The surface this binder covers is built mostly from helices, with some loop residues among them, and it mixes nonpolar side chains with acidic and basic ones. It belongs to a CARD domain-containing protein from the oyster Crassostrea gigas.

Target sequence, possibly one domain of the protein: MALQEVQRGYLFMLEHIHEEAQLFGYLCRVCEAPFCDDEKKDMRDGKGYFKKKELLKRLISKGENACKEFLEKFKGFQNLFSQFQNAVQSVTNAGLSVALYRI

Starting design, a 77-residue minibinder: SKEAKRFILVAIRFAKKVLERLKKGYDSDYVKGYFDSAREVLKDVGIDFDEIRKGVNPYDYEDVKKLVKKLKKLLKQ

Predicted structure:
Amino acid sequence: MALQEVQRGYLFMLEHIHEEAQLFGYLCRVCEAPFCDDEKKDMRDGKGYFKKKELLKRLISKGENACKEFLEKFKGFQNLFSQFQNAVQSVTNAGLSVALYRI
Amino acid sequence: SKEAKRFILVAIRFAKKVLERLKKGYDSDYVKGYFDSAREVLKDVGIDFDEIRKGVNPYDYEDVKKLVKKLKKLLKQ
């Protein structure tokens, strides 16, 4: 399920999603949370972890369809998406609860 | 504490980004940003980054290097 996949890949996305500016912009649009240019610059330099956390919590709260829509776009960024899938599998194999459940 | 270890590893990588920036003639905003990110990721697993970094000058390479070692010790608890 797309929701579960997003939840399991939560930590990976917190660390890496800003590395693809177009994908991060799409996340903002799906979450209806526009960012100004200053915020985008801050995220490039490791700032904005709180903003990424807020966005991902909002995506998850929007449910399965929003997560599915986001992951369809994410698939187009093949290198990062492949790494995301590896991270999701690693969480699954370890039997870990997704840290996002602690919101 | 398997979940916490994954978050601690991310925090370690953020602190290592600070080390990289200190070697390359950094902009102070970059150092601050990665320290803030390390704080927030550890907060997600109930670890007080500010207590661990107590006395660390984030613009001093040797201080941050010691901080990375302290964070790595958390992986062994």

All structures and outcomes here are computed, not measured. Each trial makes two swaps in the working design, the best one so far, and is judged against it. Target residues are always identified as such; all others belong to the binder.

## Trial 1

F7, on the binder's first helix, rests against target L11, and Y34, on the second, against target G46. What do F7→K and Y34→A do to complex formation?

Complex formation is predicted to be disfavoured, and the swaps are dropped. The variant cannot be placed reliably on the target, so its contacts are unknown. Plausibly, a charged lysine is a poor partner for leucine, or alanine is too small to cover the backbone at glycine.

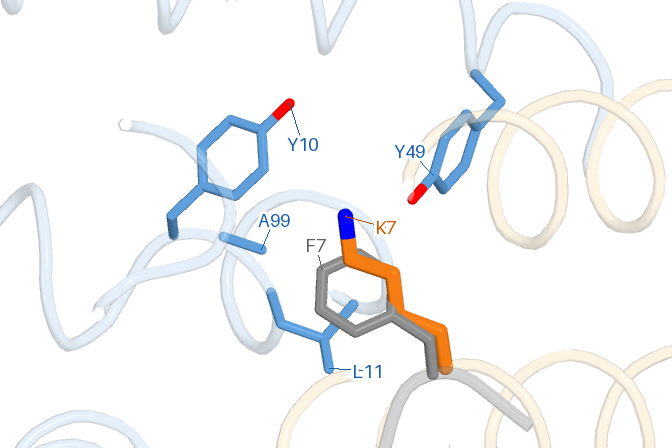
F7→K laid onto the earlier design's pose near target Y10, L11 and Y49, with the old side chain gray, the new one orange and target residues blue. These views use one predicted model apiece and draw its polar contacts as dashes; some don't hold up in repeat predictions, and the text doesn't count them.

## Trial 2

On the second helix, Y30 lies against target D45 and Y34 against target G46. Is there any binding penalty from Y30→K and Y34→R?

Yes, a penalty is predicted, and the starting design stays. No dependable bound structure emerges. Positive charges might seem suited to a nearby aspartate, but flexible side chains may not replace the flat packing surface of a ring.

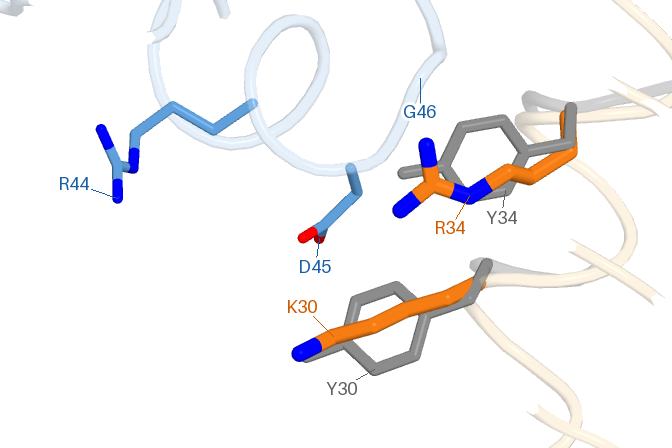
Y30→K and Y34→R beside target R44, D45 and G46.

## Trial 3

On the first helix, R6 hydrogen-bonds to the side chain and backbone of target S90 and touches target L96, while V10 meets target L11 and E15. Do R6→V and V10→R improve binding?

No, they make predicted binding worse and are discarded. How the variant docks is uncertain. Valine lacks arginine's reach and side-chain hydrogen bonds, while arginine at position 10 may crowd a site that fits valine, despite the nearby acid.

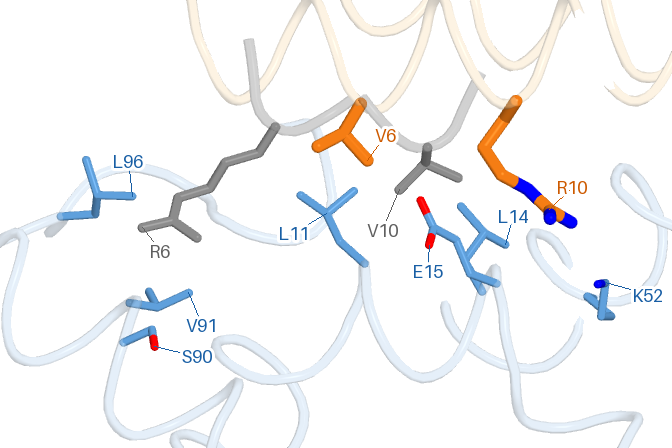
R6→V and V10→R near target L11, E15, S90 and L96.

## Trial 4

On the second helix, G33 grazes target D45, G46 and K47. D44 hydrogen-bonds to target Y49 and forms a salt bridge with target K53. How do G33→Q and D44→N affect complex formation?

It is predicted to be disfavoured, so neither swap is kept. Without a trustworthy structure, two explanations remain open: neutral asparagine gives up the salt bridge, and glutamine adds bulk where glycine may allow a close approach.

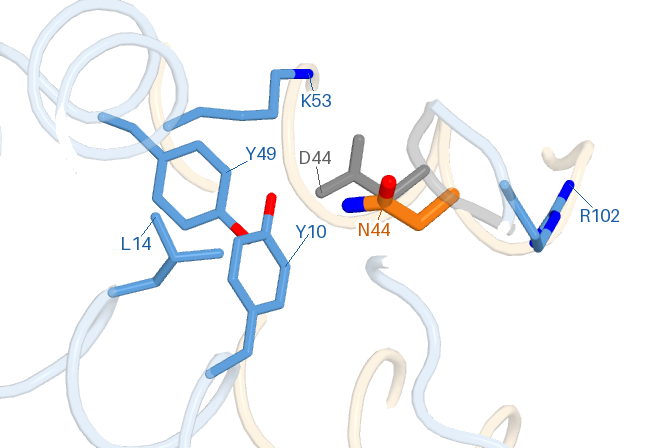
D44→N superimposed on the earlier design's pose, near target Y49 and K53.

## Trial 5

F7 touches target L11, whereas D36, on the second helix, has no consistent partner. Do F7→Y and D36→N carry a binding penalty?

No, the prediction is a bonus, and both enter the working design. Y7 keeps the contact with target L11, and N36 remains unengaged. R6 picks up target L11 but loses its hydrogen bond to the side chain of target S90. Tyrosine preserves the ring and asparagine removes a negative charge, but the contacts do not clearly explain the gain.

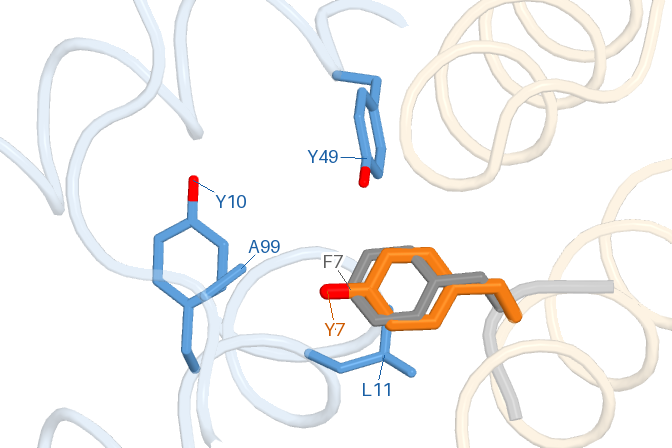
F7→Y among target Y10, L11, Y49 and A99.

## Trial 6

Y26, in the loop between the first two helices, makes no lasting target contact. Y30 packs against target D45 and hydrogen-bonds to it. Do Y26→P and Y30→W improve binding?

Yes, predicted binding improves, and both are carried forward. Neither new residue holds a steady contact, although S37 now lies against target Y49. Proline may stiffen the loop, or tryptophan may alter how the helix sits; the contacts leave the cause unsettled.

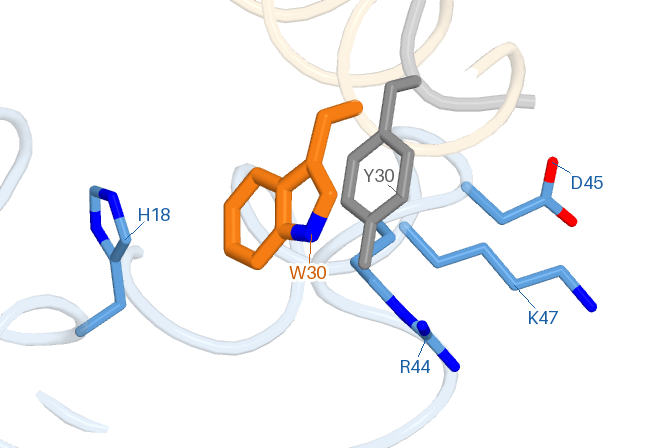
Y30→W with target H18, R44, D45 and K47.

## Trial 7

On the second helix, D29 has no regular partner and V41 presses against target Y49. What happens to complex formation with D29→Q and V41→K?

It is predicted to be strongly disfavoured, and the working design is unchanged. The variant has no convincing placement. V41→K is the likelier culprit, since it puts a long, charged side chain where a compact nonpolar one meets the ring, but D29→Q may contribute.

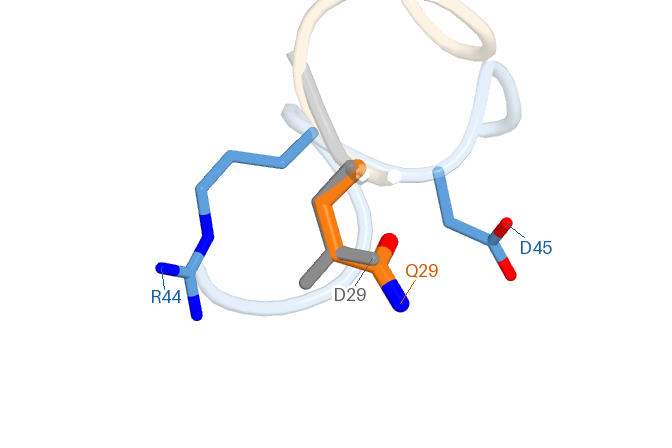
D29→Q overlaid on the earlier design's pose, beside target R44 and D45.

## Trial 8

R6 lies along target L96, and S37, on the second helix, touches target Y49. Any binding penalty from R6→I and S37→L?

Yes, a large predicted one, so both are rejected. The new contacts cannot be assigned. Greasier side chains need not fit better: isoleucine may fall short of the surface arginine reaches, and leucine may overfill the space serine occupies.

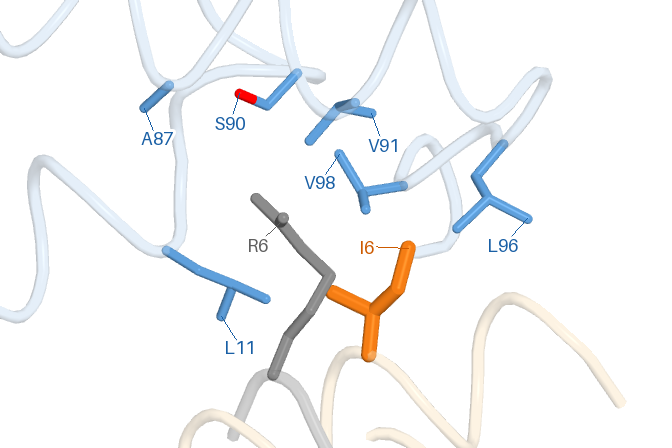
R6→I near target L11, S90, V91 and L96.

## Trial 9

F14, on the first helix, contacts target E15 and Y49, and S37 meets that same tyrosine. Is binding improved by F14→Y and S37→M?

No, it is predicted to be much worse, and the swaps are set aside. No reliable complex is found. Position 37 again receives a larger residue, which hints at limited room. The new hydroxyl at position 14 could also be costly if buried without a partner.

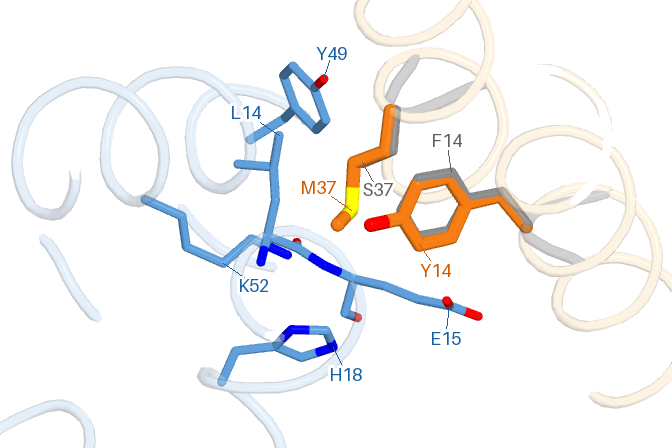
S37→M and F14→Y laid onto the earlier design's pose, near target E15, H18 and Y49.

## Trial 10

R13, on the first helix, packs against target E15 and forms a salt bridge with it. Its neighbour F14 spans target E15 and Y49. How does complex formation respond to R13→A and F14→K?

It is predicted to be heavily disfavoured, and neither swap survives. The bound arrangement is unresolved. Alanine cannot pair with the glutamate, and lysine replaces a broad nonpolar ring with a charge, so either change could weaken this patch.

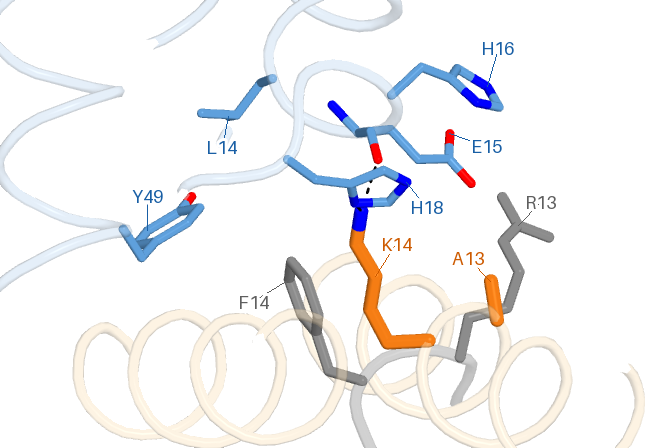
F14→K and R13→A beside target L14, E15, H18 and Y49.

## Trial 11

Neither W30 nor K32, both on the second helix, touches the target consistently. Is there a binding penalty for W30→Y and K32→S?

Yes, one is predicted, so W30 and K32 stay. The restored Y30 again rests on target D45, while S32 finds no steady partner. Regaining a contact thus need not improve a design. Tryptophan or lysine may support the binder's own fold, and serine is a weaker helix former than lysine.

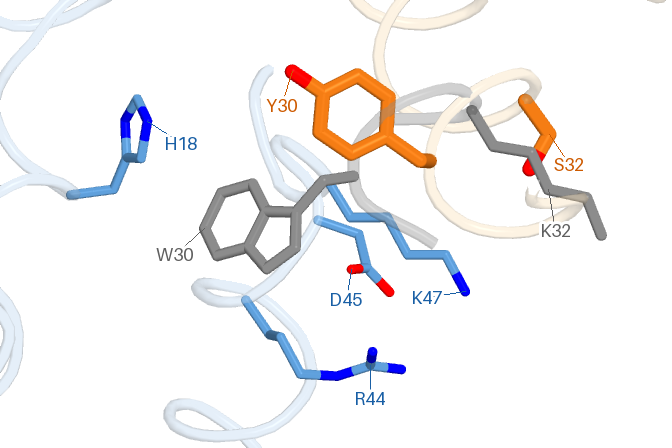
W30→Y and K32→S with target H18, R44, D45 and K47.

## Trial 12

R13 lies against target E15 in a salt bridge, and K43, on the second helix, has no stable contact. Do R13→N and K43→R improve binding?

Yes, binding is predicted to improve, and both join the working design. N13 hydrogen-bonds to target E15, and R43 just brushes target F50. Meanwhile D29 comes near the like-charged target D45, and S37 loses its packing with target Y49. The salt bridge appears dispensable when a short amide can engage the glutamate, but these mixed changes do not reveal which swap helps.

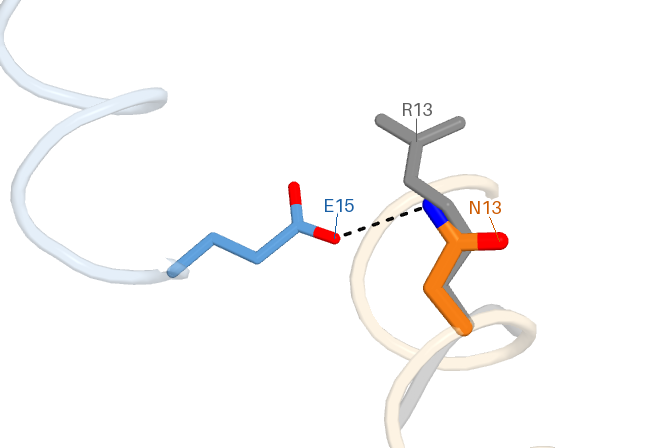
R13→N next to target E15.

## Trial 13

At the start of the first helix, K2 only skims target A94 and L96, and E3 scarcely reaches target R102. What is the effect of K2→F and E3→V on complex formation?

Complex formation is predicted to be favoured, and both swaps are kept. F2 settles against target L96, and V3 against target L100 and I103. R6 shifts from target L11 to target L100, while Y7 gains contact with target I103 and a hydrogen bond to the backbone of target L100. Nonpolar residues probably suit this hydrophobic end of the target better than charged ones.

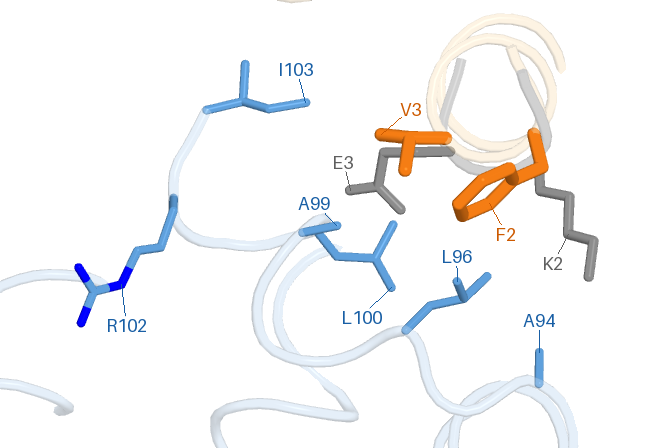
E3→V and K2→F near target A94, L96, L100, R102 and I103.

## Trial 14

N13 touches and hydrogen-bonds to target E15, and G33 lightly meets target D45, G46 and K47. Any binding penalty from N13→Y and G33→N?

Yes, a steep one is predicted, and the pair is dropped. The docking is too uncertain to read. Tyrosine may be too bulky to reproduce the asparagine's hydrogen bond, and, as in trial 4, a side chain at position 33 may collide with the target's loop.

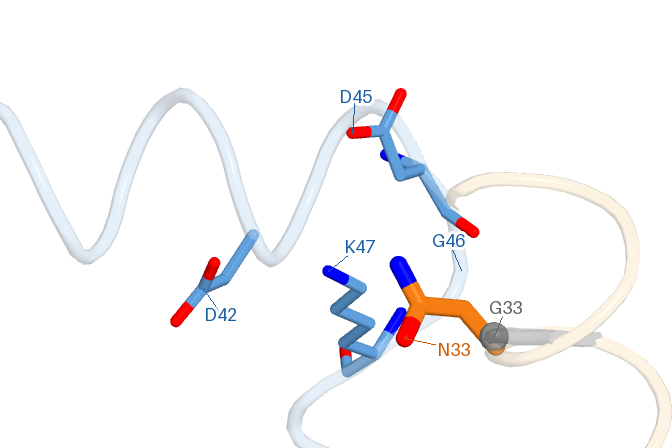
G33→N superimposed on the earlier design's pose, beside target D45, G46 and K47.

## Trial 15

Y7 contacts target L11 and I103 and hydrogen-bonds to the backbone of target L100. Y34 covers target D45 and G46 and hydrogen-bonds to target H18. Do Y7→S and Y34→L strengthen binding?

No, predicted binding is far weaker, so both tyrosines remain. There is no well-defined complex to inspect. Serine is probably too short to reach the partners of Y7, and leucine offers neither a flat ring nor a hydroxyl.

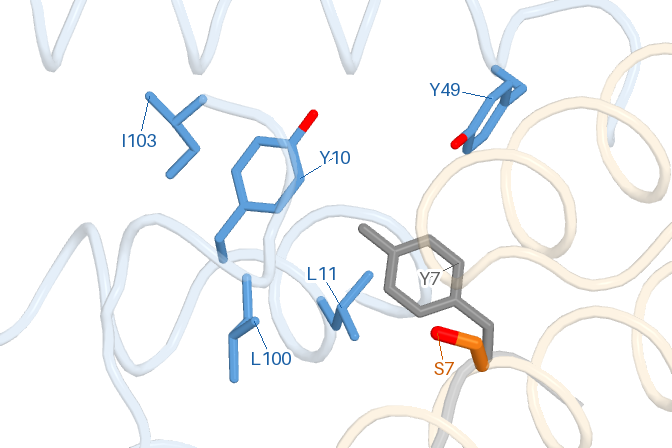
Y7→S among target Y10, L11, L100 and I103.

## Trial 16

V3 nestles against target L100 and I103. D29 now forms salt bridges with target K41 and K47, and packs against target K47 and the like-charged target D45. What do V3→F and D29→Y mean for complex formation?

It is predicted to be strongly disfavoured, and neither is adopted. Y29 keeps the packing and hydrogen-bonds to target K41 and D45, with a backbone hydrogen bond to target K47, but the salt bridges are gone. F3 has no steady contact, R6 trades target L100 for target L11, and N13 and F14 stop packing on target E15. W30 and Y34 gain contacts with target D45, apparently too little to compensate. An oversized ring at position 3, the lost charge at 29, or both may be responsible.

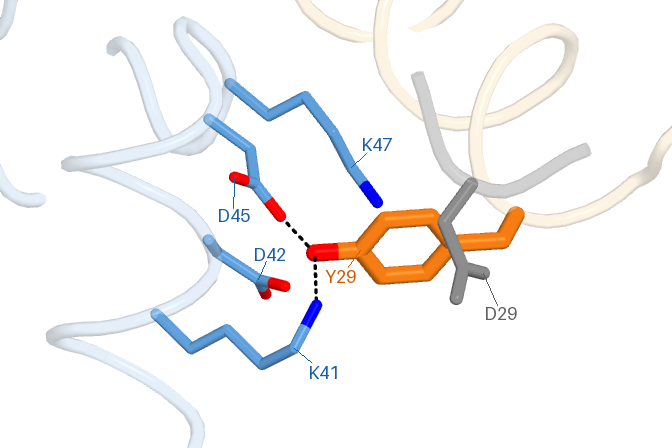
D29→Y beside target K41, D42, D45 and K47.

## Trial 17

F14 rests on target E15 and Y49. D44 touches and hydrogen-bonds to that tyrosine while pairing with the charge of target K53. Do F14→L and D44→S bring a binding penalty?

Yes, the computed penalty is large, and the working design stands. The variant's position on the target is unclear. Both swaps shrink side chains around target Y49, and serine cannot form the salt bridge, so this patch probably loosens.

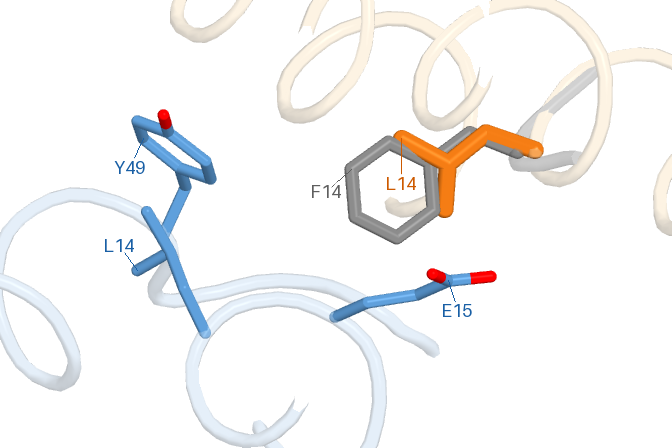
F14→L overlaid on the earlier design's pose, near target L14, E15 and Y49.

## Trial 18

Y7 lies against target L11 and I103 and hydrogen-bonds to the backbone of target L100, while V10 sits on target L11 and E15. Do Y7→F and V10→K improve binding?

No, they make modelled binding much worse and are discarded. No credible bound structure results. Phenylalanine lacks the hydrogen-bonding hydroxyl, but it is accommodated in the starting design. Suspicion therefore leans toward lysine, which, like arginine in trial 3, may be too long and polar for position 10.

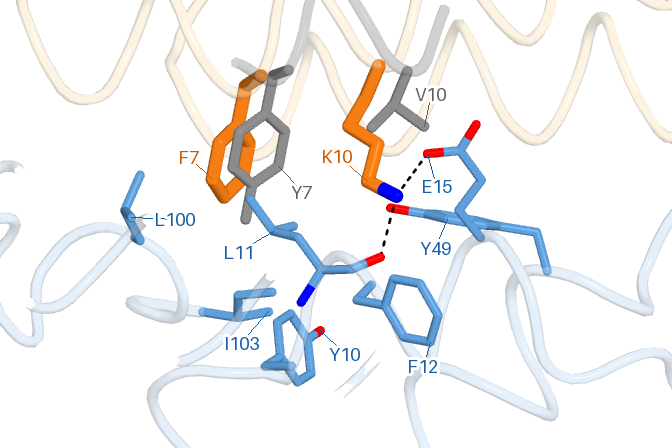
Y7→F and V10→K near target L11, E15, L100 and I103.

## The resulting design

The best design is the one from trial 13: SFVAKRYILVAINFAKKVLERLKKGPDSDWVKGYFNSAREVLRDVGIDFDEIRKGVNPYDYEDVKKLVKKLKKLLKQ

It carries K2→F, E3→V, F7→Y, R13→N, Y26→P, Y30→W, D36→N and K43→R. It is predicted to bind far better than the starting design, and its interface is modelled with confidence.

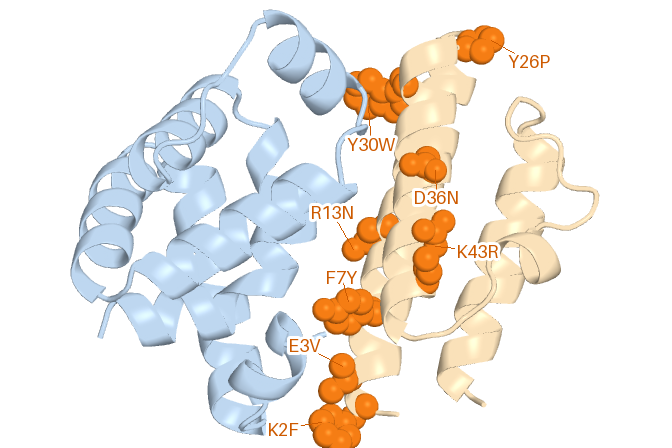
The whole final complex, with the target pale blue, the binder pale orange and side chains that differ from the start as orange spheres.

## What the target wants

Because the swaps come in pairs, preferences at single positions are inferences. On the first helix, the predictions favour nonpolar cover for target L11, L96, L100 and I103: phenylalanine at 2, compact valines at 3 and 10, arginine's long stem at 6, and a tyrosine at 7 that also reaches the target backbone. Further along, they favour a short hydrogen-bond donor at 13 for target E15 and phenylalanine at 14 against target E15 and Y49. K17 forms a salt bridge with target E19, though no trial tests it.

On the second helix, the predictions favour small residues at 33 and 37 and tyrosine at 34, all close to the target's loop at G46. E40, V41 and D44 gather around target Y49, and the acids at 29 and 44 pair with target lysines. P26 and W30 are favoured together despite making no steady contact.

The predictions argue against long positive side chains at 7, 10, 14, 34 and 41, added bulk at 33 and 37, a large ring at 3, shorter branched residues at 6, and loss of the acids at 29 and 44. Overall, they favour side chains matched in size and charge to their site over ones that merely add contacts.